Nanobody swaps against a DUF6429 protein

The target is a DUF6429 domain-containing protein from Eubacteriales, possibly just one domain of it. The binding site combines a loop near the start of the chain with a helical surface rich in glutamate and lysine.

Target sequence: MREEKTSPKEAINELSLLLMYLTRFSHQDRFSLEENKAWKGYPFHALDDLEEEGLIDQGSHRSKSVHIYEEGLEKAKELLVKYNIKDWDE

Starting nanobody: QVQLQESGGGLVQAGGSLRLSCAASGRTDSIFVMGWFRQAPGKEREFVTAIRVYLPGTNYADSVKGRFTISRDNAKNTAYLQMNSLKPEDTAVYYCAGNRGVRREPPGAYSYWGQGTQVTVSS

Backbone model:
Amino acid sequence: MREEKTSPKEAINELSLLLMYLTRFSHQDRFSLEENKAWKGYPFHALDDLEEEGLIDQGSHRSKSVHIYEEGLEKAKELLVKYNIKDWDE
Amino acid sequence: QVQLQESGGGLVQAGGSLRLSCAASGRTDSIFVMGWFRQAPGKEREFVTAIRVYLPGTNYADSVKGRFTISRDNAKNTAYLQMNSLKPEDTAVYYCAGNRGVRREPPGAYSYWGQGTQVTVSS
Repeated sequence: MREEKTSPKEAINELSLLLMYLTRFSHQDRFSLEENKAWKGYPFHALDDLEEEGLIDQGSHRSKSVHIYEEGLEKAKELLVKYNIKDWDE
Repeated sequence: QVQLQESGGGLVQAGGSLRLSCAASGRTDSIFVMGWFRQAPGKEREFVTAIRVYLPGTNYADSVKGRFTISRDNAKNTAYLQMNSLKPEDTAVYYCAGNRGVRREPPGAYSYWGQGTQVTVSS
């Protein structure tokens, strides 16, 4: 079993990414399809930390959503296993 | 705070085998990838192999494919490196490393490092 517990800050980052993944959506307009989007609804520090890790693109300050990069999707899938959560198609 | 401790290094004849271990302690649930790197005198530290902690997956440097095998014991938070068909070129200090992210090969992606264990392969 684990020897130490995850810090609250680290947990917020992991849970935020996990929620972004689980609630992700696609947005299509007349010119493009934007995939792997999630709404901004998380602490600024979590968004900043996740972006610094190369996991999401939070875009401009005025953007209401983030884009989840391939590395972010990969880490979110690992977090599903860590937290014993089924993916949508499982 | 994660501590990594390597063991199993030593002197071996070319063609021989060694098994390295890397025991992790502390906040081990923060490690998503465990890797092995090596550094020969006068050379840069180079990627050897890595294994994913939560999902399946392994990566190997071309120079060790078919000869080295990485494995993990999740219950012990320990990674193993089985080194077979050793060559003098494999002589190096071997470092265990832990990554909080999902990248496997760049050394800059790894946050935690062991102290290293010497492997010497005589001709």

All structures and outcomes here are computed predictions, not measurements. Each candidate is built from the incumbent, the best design so far, and compared with it. Swapped residues are always the binder's, and their contact partners are the target's. Numbering is sequential along each chain, not an antibody scheme.

1. Would you expect Tyr54 to Phe and Arg103 to Lys to help the binder engage the target? Tyr54, in CDR2, rests against Glu78, Val81 and Lys82, while Arg103, in CDR3, forms a salt bridge with Glu71. No, they should hinder engagement. No reliable pose emerges, so the incumbent stays. Losing either tyrosine's hydroxyl or arginine's broad charged tip could matter.

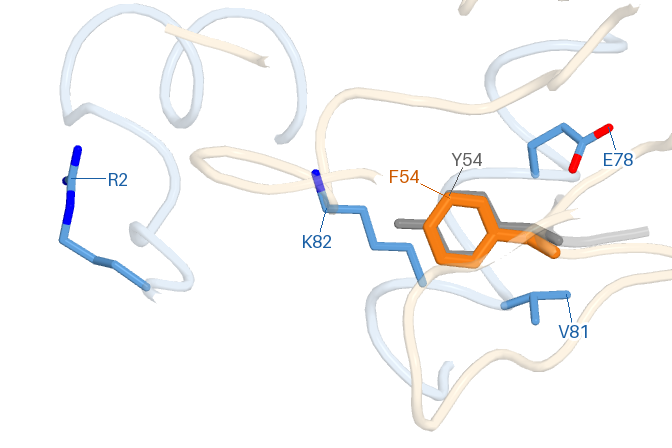
Tyr54 to Phe near target Glu78, Val81 and Lys82, with the old side chain gray, the new one orange and target residues blue. Each close-up shows one of several predicted models, with close polar atoms joined by dashes; only those that persist from model to model count as bonds in the text.

2. Do Gly26 to Phe, Arg27 to Pro, Leu55 to Phe and Arg100 to Lys improve recognition? In CDR1, Gly26 makes a backbone hydrogen bond to Glu3, and Arg27 touches Glu4 and pairs with Glu10. Leu55 contacts Lys77, Glu78 and Val81, while Arg100 bonds to Glu10 and Lys75. No, predicted recognition worsens sharply. The placement is uncertain, and no single swap can be blamed.

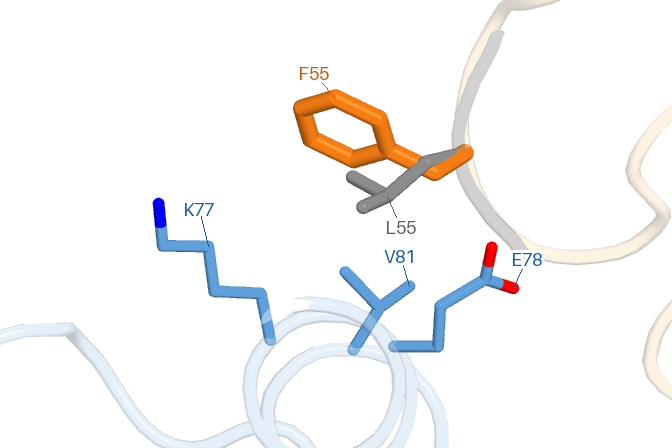
Leu55 to Phe, overlaid on the earlier pose, near target Lys77, Glu78 and Val81.

3. May I ask whether Gly26 to Phe, Asp29 to Tyr, Tyr54 to Trp and Leu55 to Asp are bad news? Gly26 bonds to Glu3, Asp29 to Arg2, Thr6 and Lys82, and the CDR2 pair covers Val81 and nearby residues. Yes, they are very bad news for predicted binding. No convincing complex forms. Added bulk may crowd the site, and Asp55 would bring negative charge near Glu78.

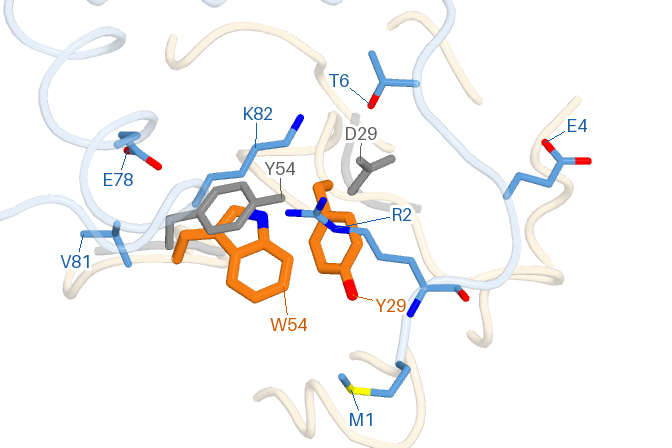
Asp29 to Tyr and Tyr54 to Trp, overlaid on the earlier pose, near target Arg2, Thr6, Val81 and Lys82.

4. Do Gly26 to Asn and Arg100 to Lys raise, lower or preserve binding? Gly26 has its backbone bond to Glu3, and Arg100 has a salt bridge with Glu10 and a backbone bond to Lys75. They raise predicted binding, and this candidate becomes the incumbent. Both backbone bonds survive, though the salt bridge goes. Asn26 also touches Glu4, and the binder's Gln1, Arg27 and Thr28 gain backbone bonds to Glu3 or Glu4. A closer hold on the target's loop may explain the gain.

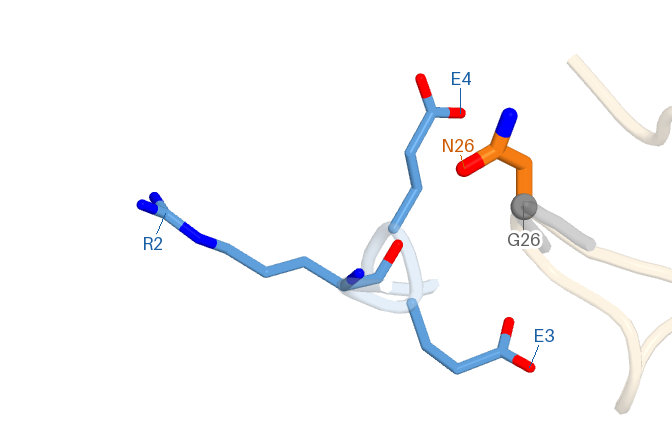
Gly26 to Asn near target Arg2, Glu3 and Glu4.

5. Would Arg104 to Asn be worth keeping? This CDR3 arginine forms a salt bridge with Glu74. No, predicted binding declines steeply. The model cannot place the binder with confidence. Asparagine is short and neutral, probably a poor substitute beside this acidic stretch of helix.

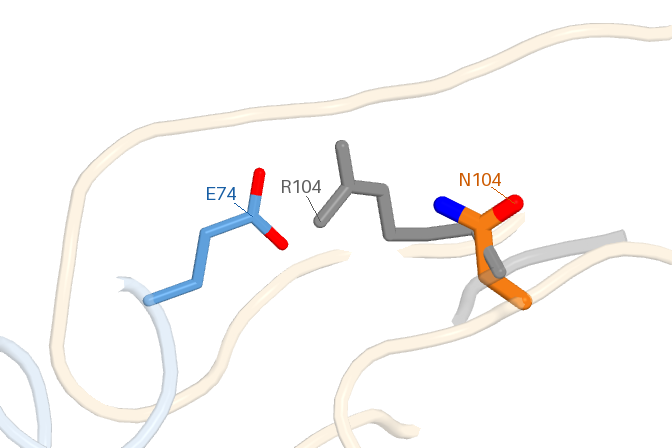
Arg104 to Asn near target Glu74.

6. Would you expect Leu55 to Phe alone to help engagement? Leu55 nestles against Lys77, Glu78 and Val81, with a backbone bond to Glu78. No, it should greatly hinder engagement. There is no trustworthy pose. Both residues are hydrophobic, so leucine's size and shape seem to matter here.

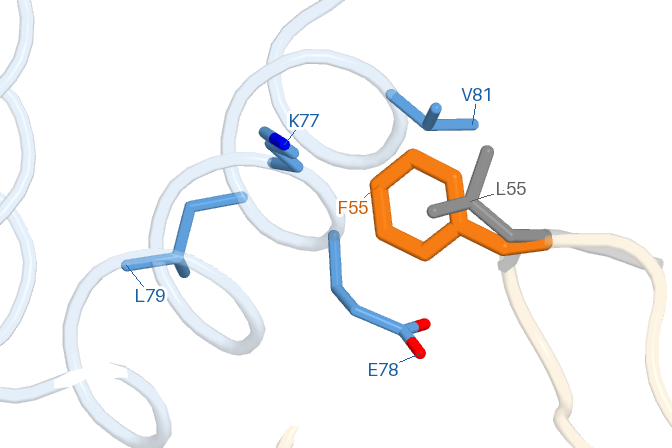
Leu55 to Phe, overlaid on the earlier pose, near target Lys77, Glu78 and Val81.

7. Does Ser30 to Gln improve recognition? This CDR1 serine only grazes Glu10. Yes, predicted recognition improves, and the swap joins the incumbent. Gln30 lies against Glu10 and hydrogen-bonds to Glu14, probably thanks to its longer reach and neutral amide. The pose shifts, moving the binder's Arg27 backbone bond from Glu3 to Glu4 and bringing its Asp29 near the like-charged Glu14.

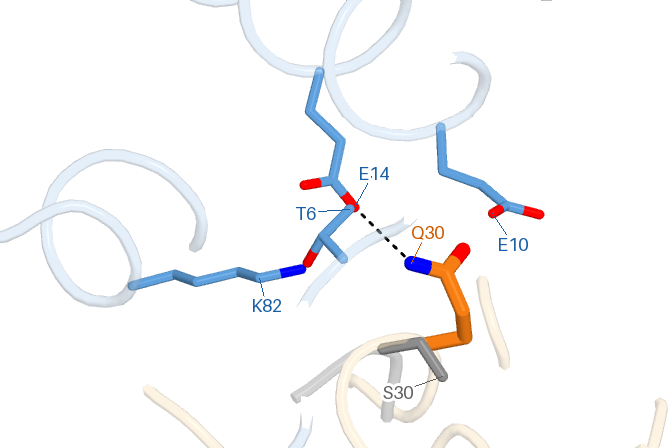
Ser30 to Gln near target Glu10 and Glu14.

8. Are Thr28 to Val and Phe32 to Leu bad news for binding? Thr28 has a backbone bond to Glu4, and Phe32 presses against Lys75, Glu78 and Leu79. Yes, the prediction is much worse. No pose is dependable. Leucine may cover the helix less fully than a ring does, though threonine's lost hydroxyl could also contribute.

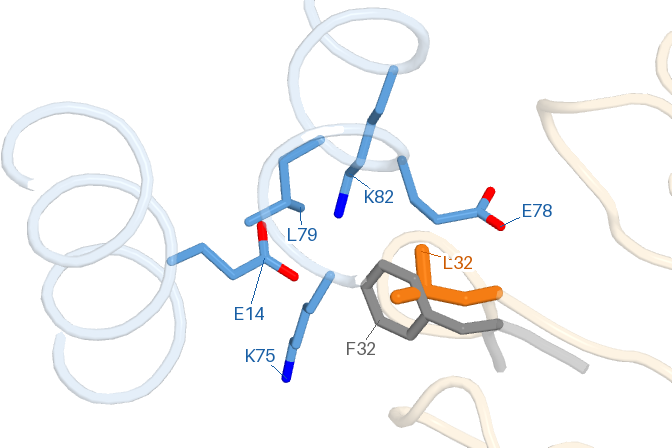
Phe32 to Leu near target Lys75, Glu78 and Leu79.

9. Do Asn26 to Tyr and Tyr54 to Ile raise, lower or preserve binding? Asn26 now just brushes Glu4, while Tyr54 contacts Glu78, Val81 and Lys82. They lower predicted binding substantially. The docking is unresolved. Branched isoleucine may fit the helix poorly, or position 26 may not suit a ring.

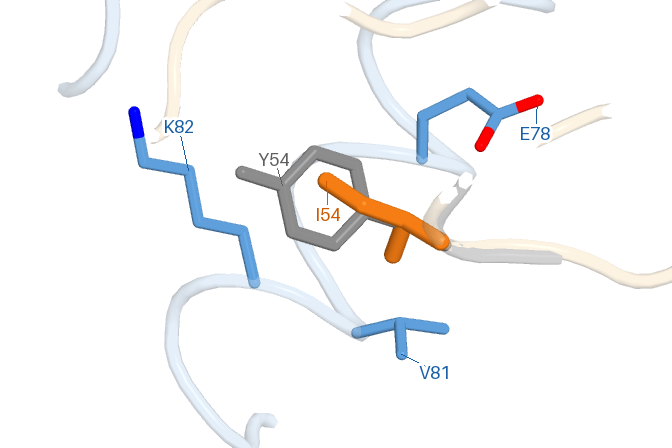
Tyr54 to Ile, overlaid on the earlier pose, near target Glu78, Val81 and Lys82.

10. Would Asn26 to Asp and Arg27 to Pro be worth adopting? Asn26 skims Glu4, and Arg27 has a backbone bond to Glu4 and a salt bridge with Glu10. No, modelled binding falls a long way. No clear arrangement appears. Aspartate may repel nearby glutamates, while proline stiffens the loop and cannot donate a backbone hydrogen bond.

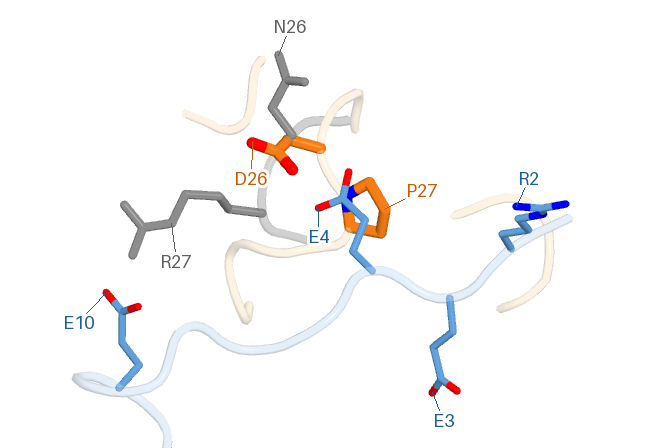
Arg27 to Pro and Asn26 to Asp, overlaid on the earlier pose, near target Glu3, Glu4 and Glu10.

11. Would you expect Thr28 to Tyr, Asp29 to His, Tyr54 to Asn and Val102 to His to help? Thr28 bonds to Glu4, and Asp29 to Thr6 and Lys82, despite sitting near Glu4 and Glu14. Tyr54 covers Val81, and Val102 touches Glu71, Glu74 and Lys75. No, they should severely hinder engagement. With no reliable pose, the cause is unclear, though lost nonpolar packing at 54 and 102 is plausible.

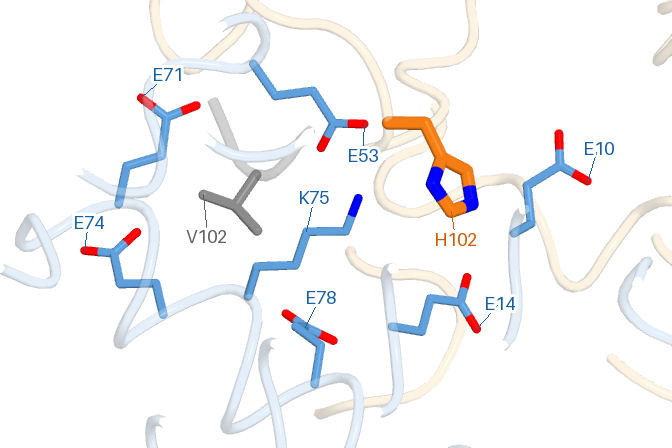
Val102 to His, overlaid on the earlier pose, near target Glu71, Glu74 and Lys75.

12. Do Thr28 to Ile and Phe32 to Leu improve recognition? The existing residues meet Glu4 and the Lys75, Glu78 and Leu79 patch, respectively. No, predicted recognition is far poorer. The placement is again doubtful. As in candidate 8, Leu32 comes with a nonpolar residue at 28, so their effects cannot be separated.

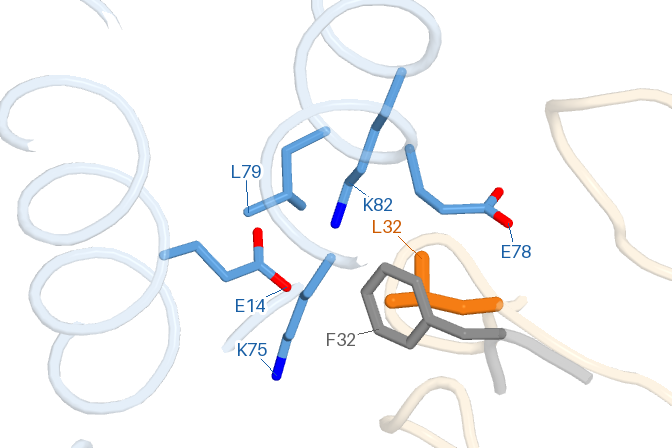
Phe32 to Leu near target Lys75, Glu78, Leu79 and Lys82.

13. Is Arg27 to Tyr bad news for binding? Arg27 bonds to Glu4 through the backbone and pairs its charge with Glu10. Yes, on its own it is very bad news in the prediction. No credible pose results. Tyrosine cannot form the salt bridge, and this version of the loop apparently offers nothing to compensate.

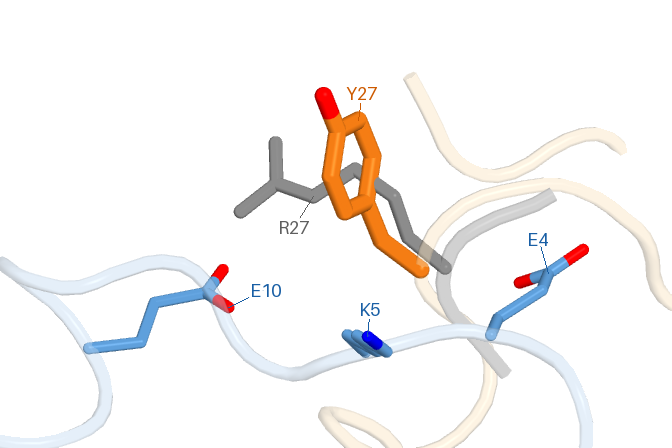
Arg27 to Tyr near target Glu4, Lys5 and Glu10.

14. Do Gln30 to Ile, Leu55 to Val, Val102 to Thr and Arg103 to Lys raise, lower or preserve binding? Gln30 bonds to Glu14, Leu55 contacts Lys77, Glu78 and Val81, Val102 touches Glu71, Glu74 and Lys75, and Arg103 pairs with Glu71. They lower expected binding markedly. The pose is unsettled. Isoleucine lacks glutamine's hydrogen-bonding amide, but any of the swaps could contribute.

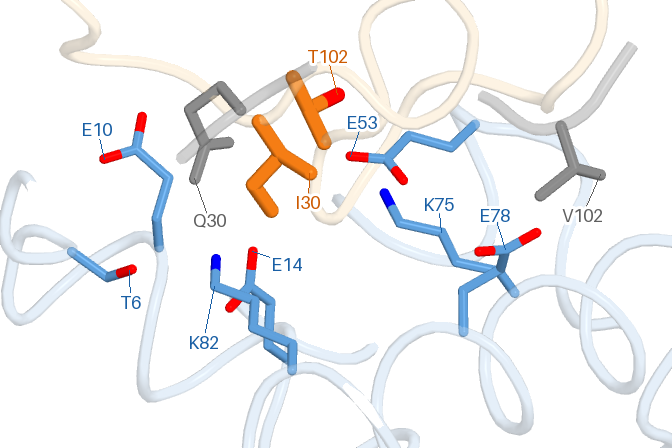
Val102 to Thr and Gln30 to Ile, overlaid on the earlier pose, near target Glu10, Glu14 and Lys75.

15. Would Phe32 to Tyr and Leu55 to Phe be worth keeping? Phe32 sits against Lys75, Glu78 and Leu79, and Leu55 against Lys77, Glu78 and Val81. No, predicted binding drops heavily. No firm pose is found. Phe55 is already costly alone, so this says little about Tyr32.

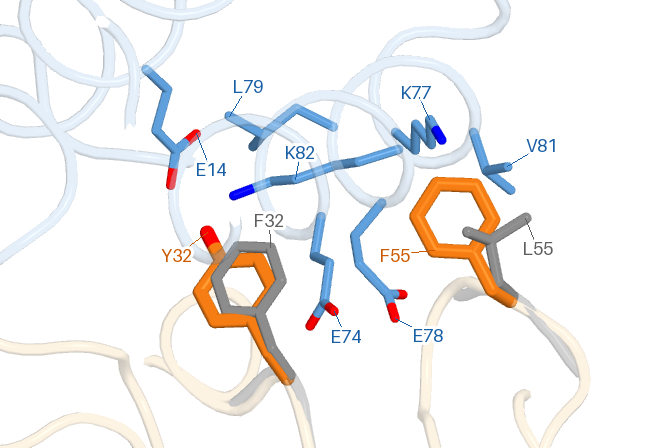
Phe32 to Tyr and Leu55 to Phe, overlaid on the earlier pose, near target Glu78, Leu79 and Val81.

16. Would you expect Asn26 to Tyr, Thr28 to Tyr, Tyr54 to Arg and Arg103 to Asn to help? The first two residues lie by Glu4, Tyr54 meets Glu78, Val81 and Lys82, and Arg103 pairs with Glu71. No, they should strongly hinder engagement. The complex is poorly defined. Asn103 cannot make a salt bridge, and Arg54 might repel Lys82.

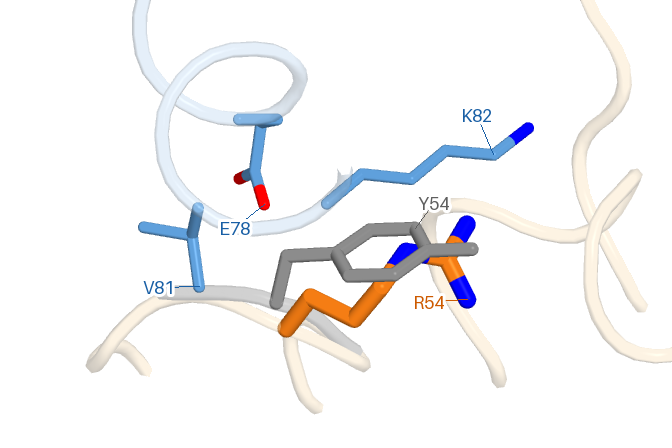
Tyr54 to Arg, overlaid on the earlier pose, near target Glu78, Val81 and Lys82.

17. Do Asn26 to Gly, Arg27 to Tyr, Asp29 to Ser and Ser111 to Asp improve recognition? Asn26 grazes Glu4, and Arg27 bonds to Glu4 and Glu10. Asp29 bonds to Thr6 and Lys82 but sits near Glu4 and Glu14, while Ser111 has no lasting contact. Yes, predicted recognition improves, making this candidate the incumbent. Tyr27 lies along Lys5, Thr6 and Ser7, and the binder's Thr28 and Ser29 pair backbone to backbone with Lys5. Its Gln30 trades Glu14 for Ser7, its Tyr54 leaves Glu78, and Asp111 still has no steady partner. Flexible Gly26 and relief of charge repulsion at 29 may let the loop accommodate the tyrosine that fares badly alone.

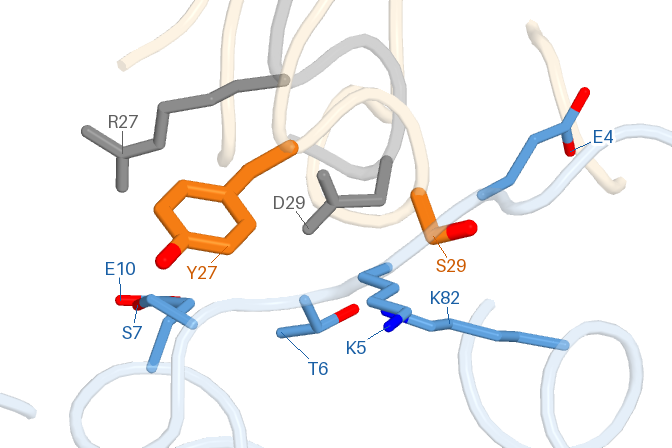
Asp29 to Ser and Arg27 to Tyr near target Lys5, Thr6, Ser7 and Lys82.

18. Is Ser29 to Val bad news for binding? Ser29 rests against Lys5 and has backbone bonds to Lys5 and Lys82. Yes, predicted binding is far weaker. Val29 keeps the Lys82 bond but touches Glu4 instead of Lys5. The binder's Thr28 also loses its Lys5 bond, and its Tyr27 and Gln30 rearrange around Ser7. Valine's branched, nonpolar side chain probably disrupts the close backbone pairing.

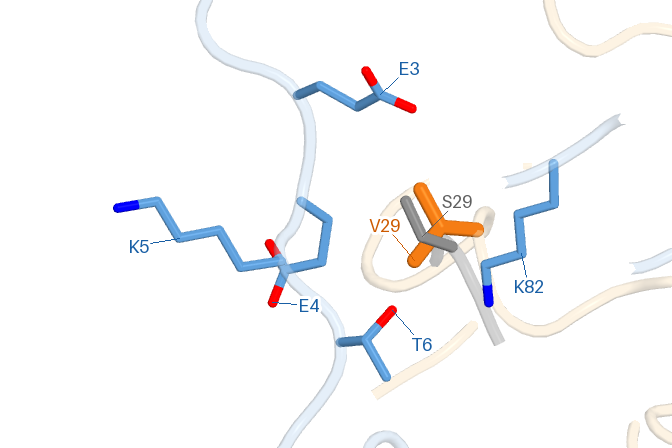
Ser29 to Val near target Glu4, Lys5 and Lys82.

Candidate 17 is the overall best. It is predicted to bind far better than the start, with a moderately confident interface, and carries Arg27 to Tyr, Ser30 to Gln, Asp29 to Ser, Arg100 to Lys and Ser111 to Asp.

Final nanobody: QVQLQESGGGLVQAGGSLRLSCAASGYTSQIFVMGWFRQAPGKEREFVTAIRVYLPGTNYADSVKGRFTISRDNAKNTAYLQMNSLKPEDTAVYYCAGNKGVRREPPGAYDYWGQGTQVTVSS

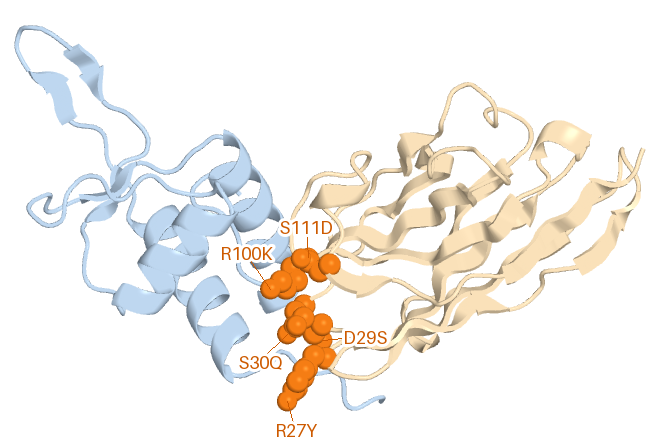
The whole final complex, with the target pale blue, the binder pale orange and side chains that differ from the start as orange spheres.

The predictions favor a CDR1 that lies closely along the target's Lys5 to Ser7 loop, with small, polar Ser29 and Thr28 pairing through their backbones and Gln30 reaching Ser7 and Glu10. Tyr27 is favored only together with its companion swaps. Against the helices, they favor keeping the binder's aromatic Phe32 and Tyr54 and aliphatic Leu55 and Val102, which cover the target's Leu79, Val81 and nearby lysines and glutamates.

Positive side chains suit the acidic surface: the binder's Arg52, Lys100 and Arg103 end up paired with the target's Glu78, Glu10 and Glu71, respectively. Arg104 also looks worth retaining, although it is not among the final contacts. The clearest predicted swaps to avoid are Phe at 55, Asn at 104, Val at 29 and an unaccompanied Tyr at 27. Pro at 27 and large rings at 26 or 28 also look risky, but appear only in combination with other swaps.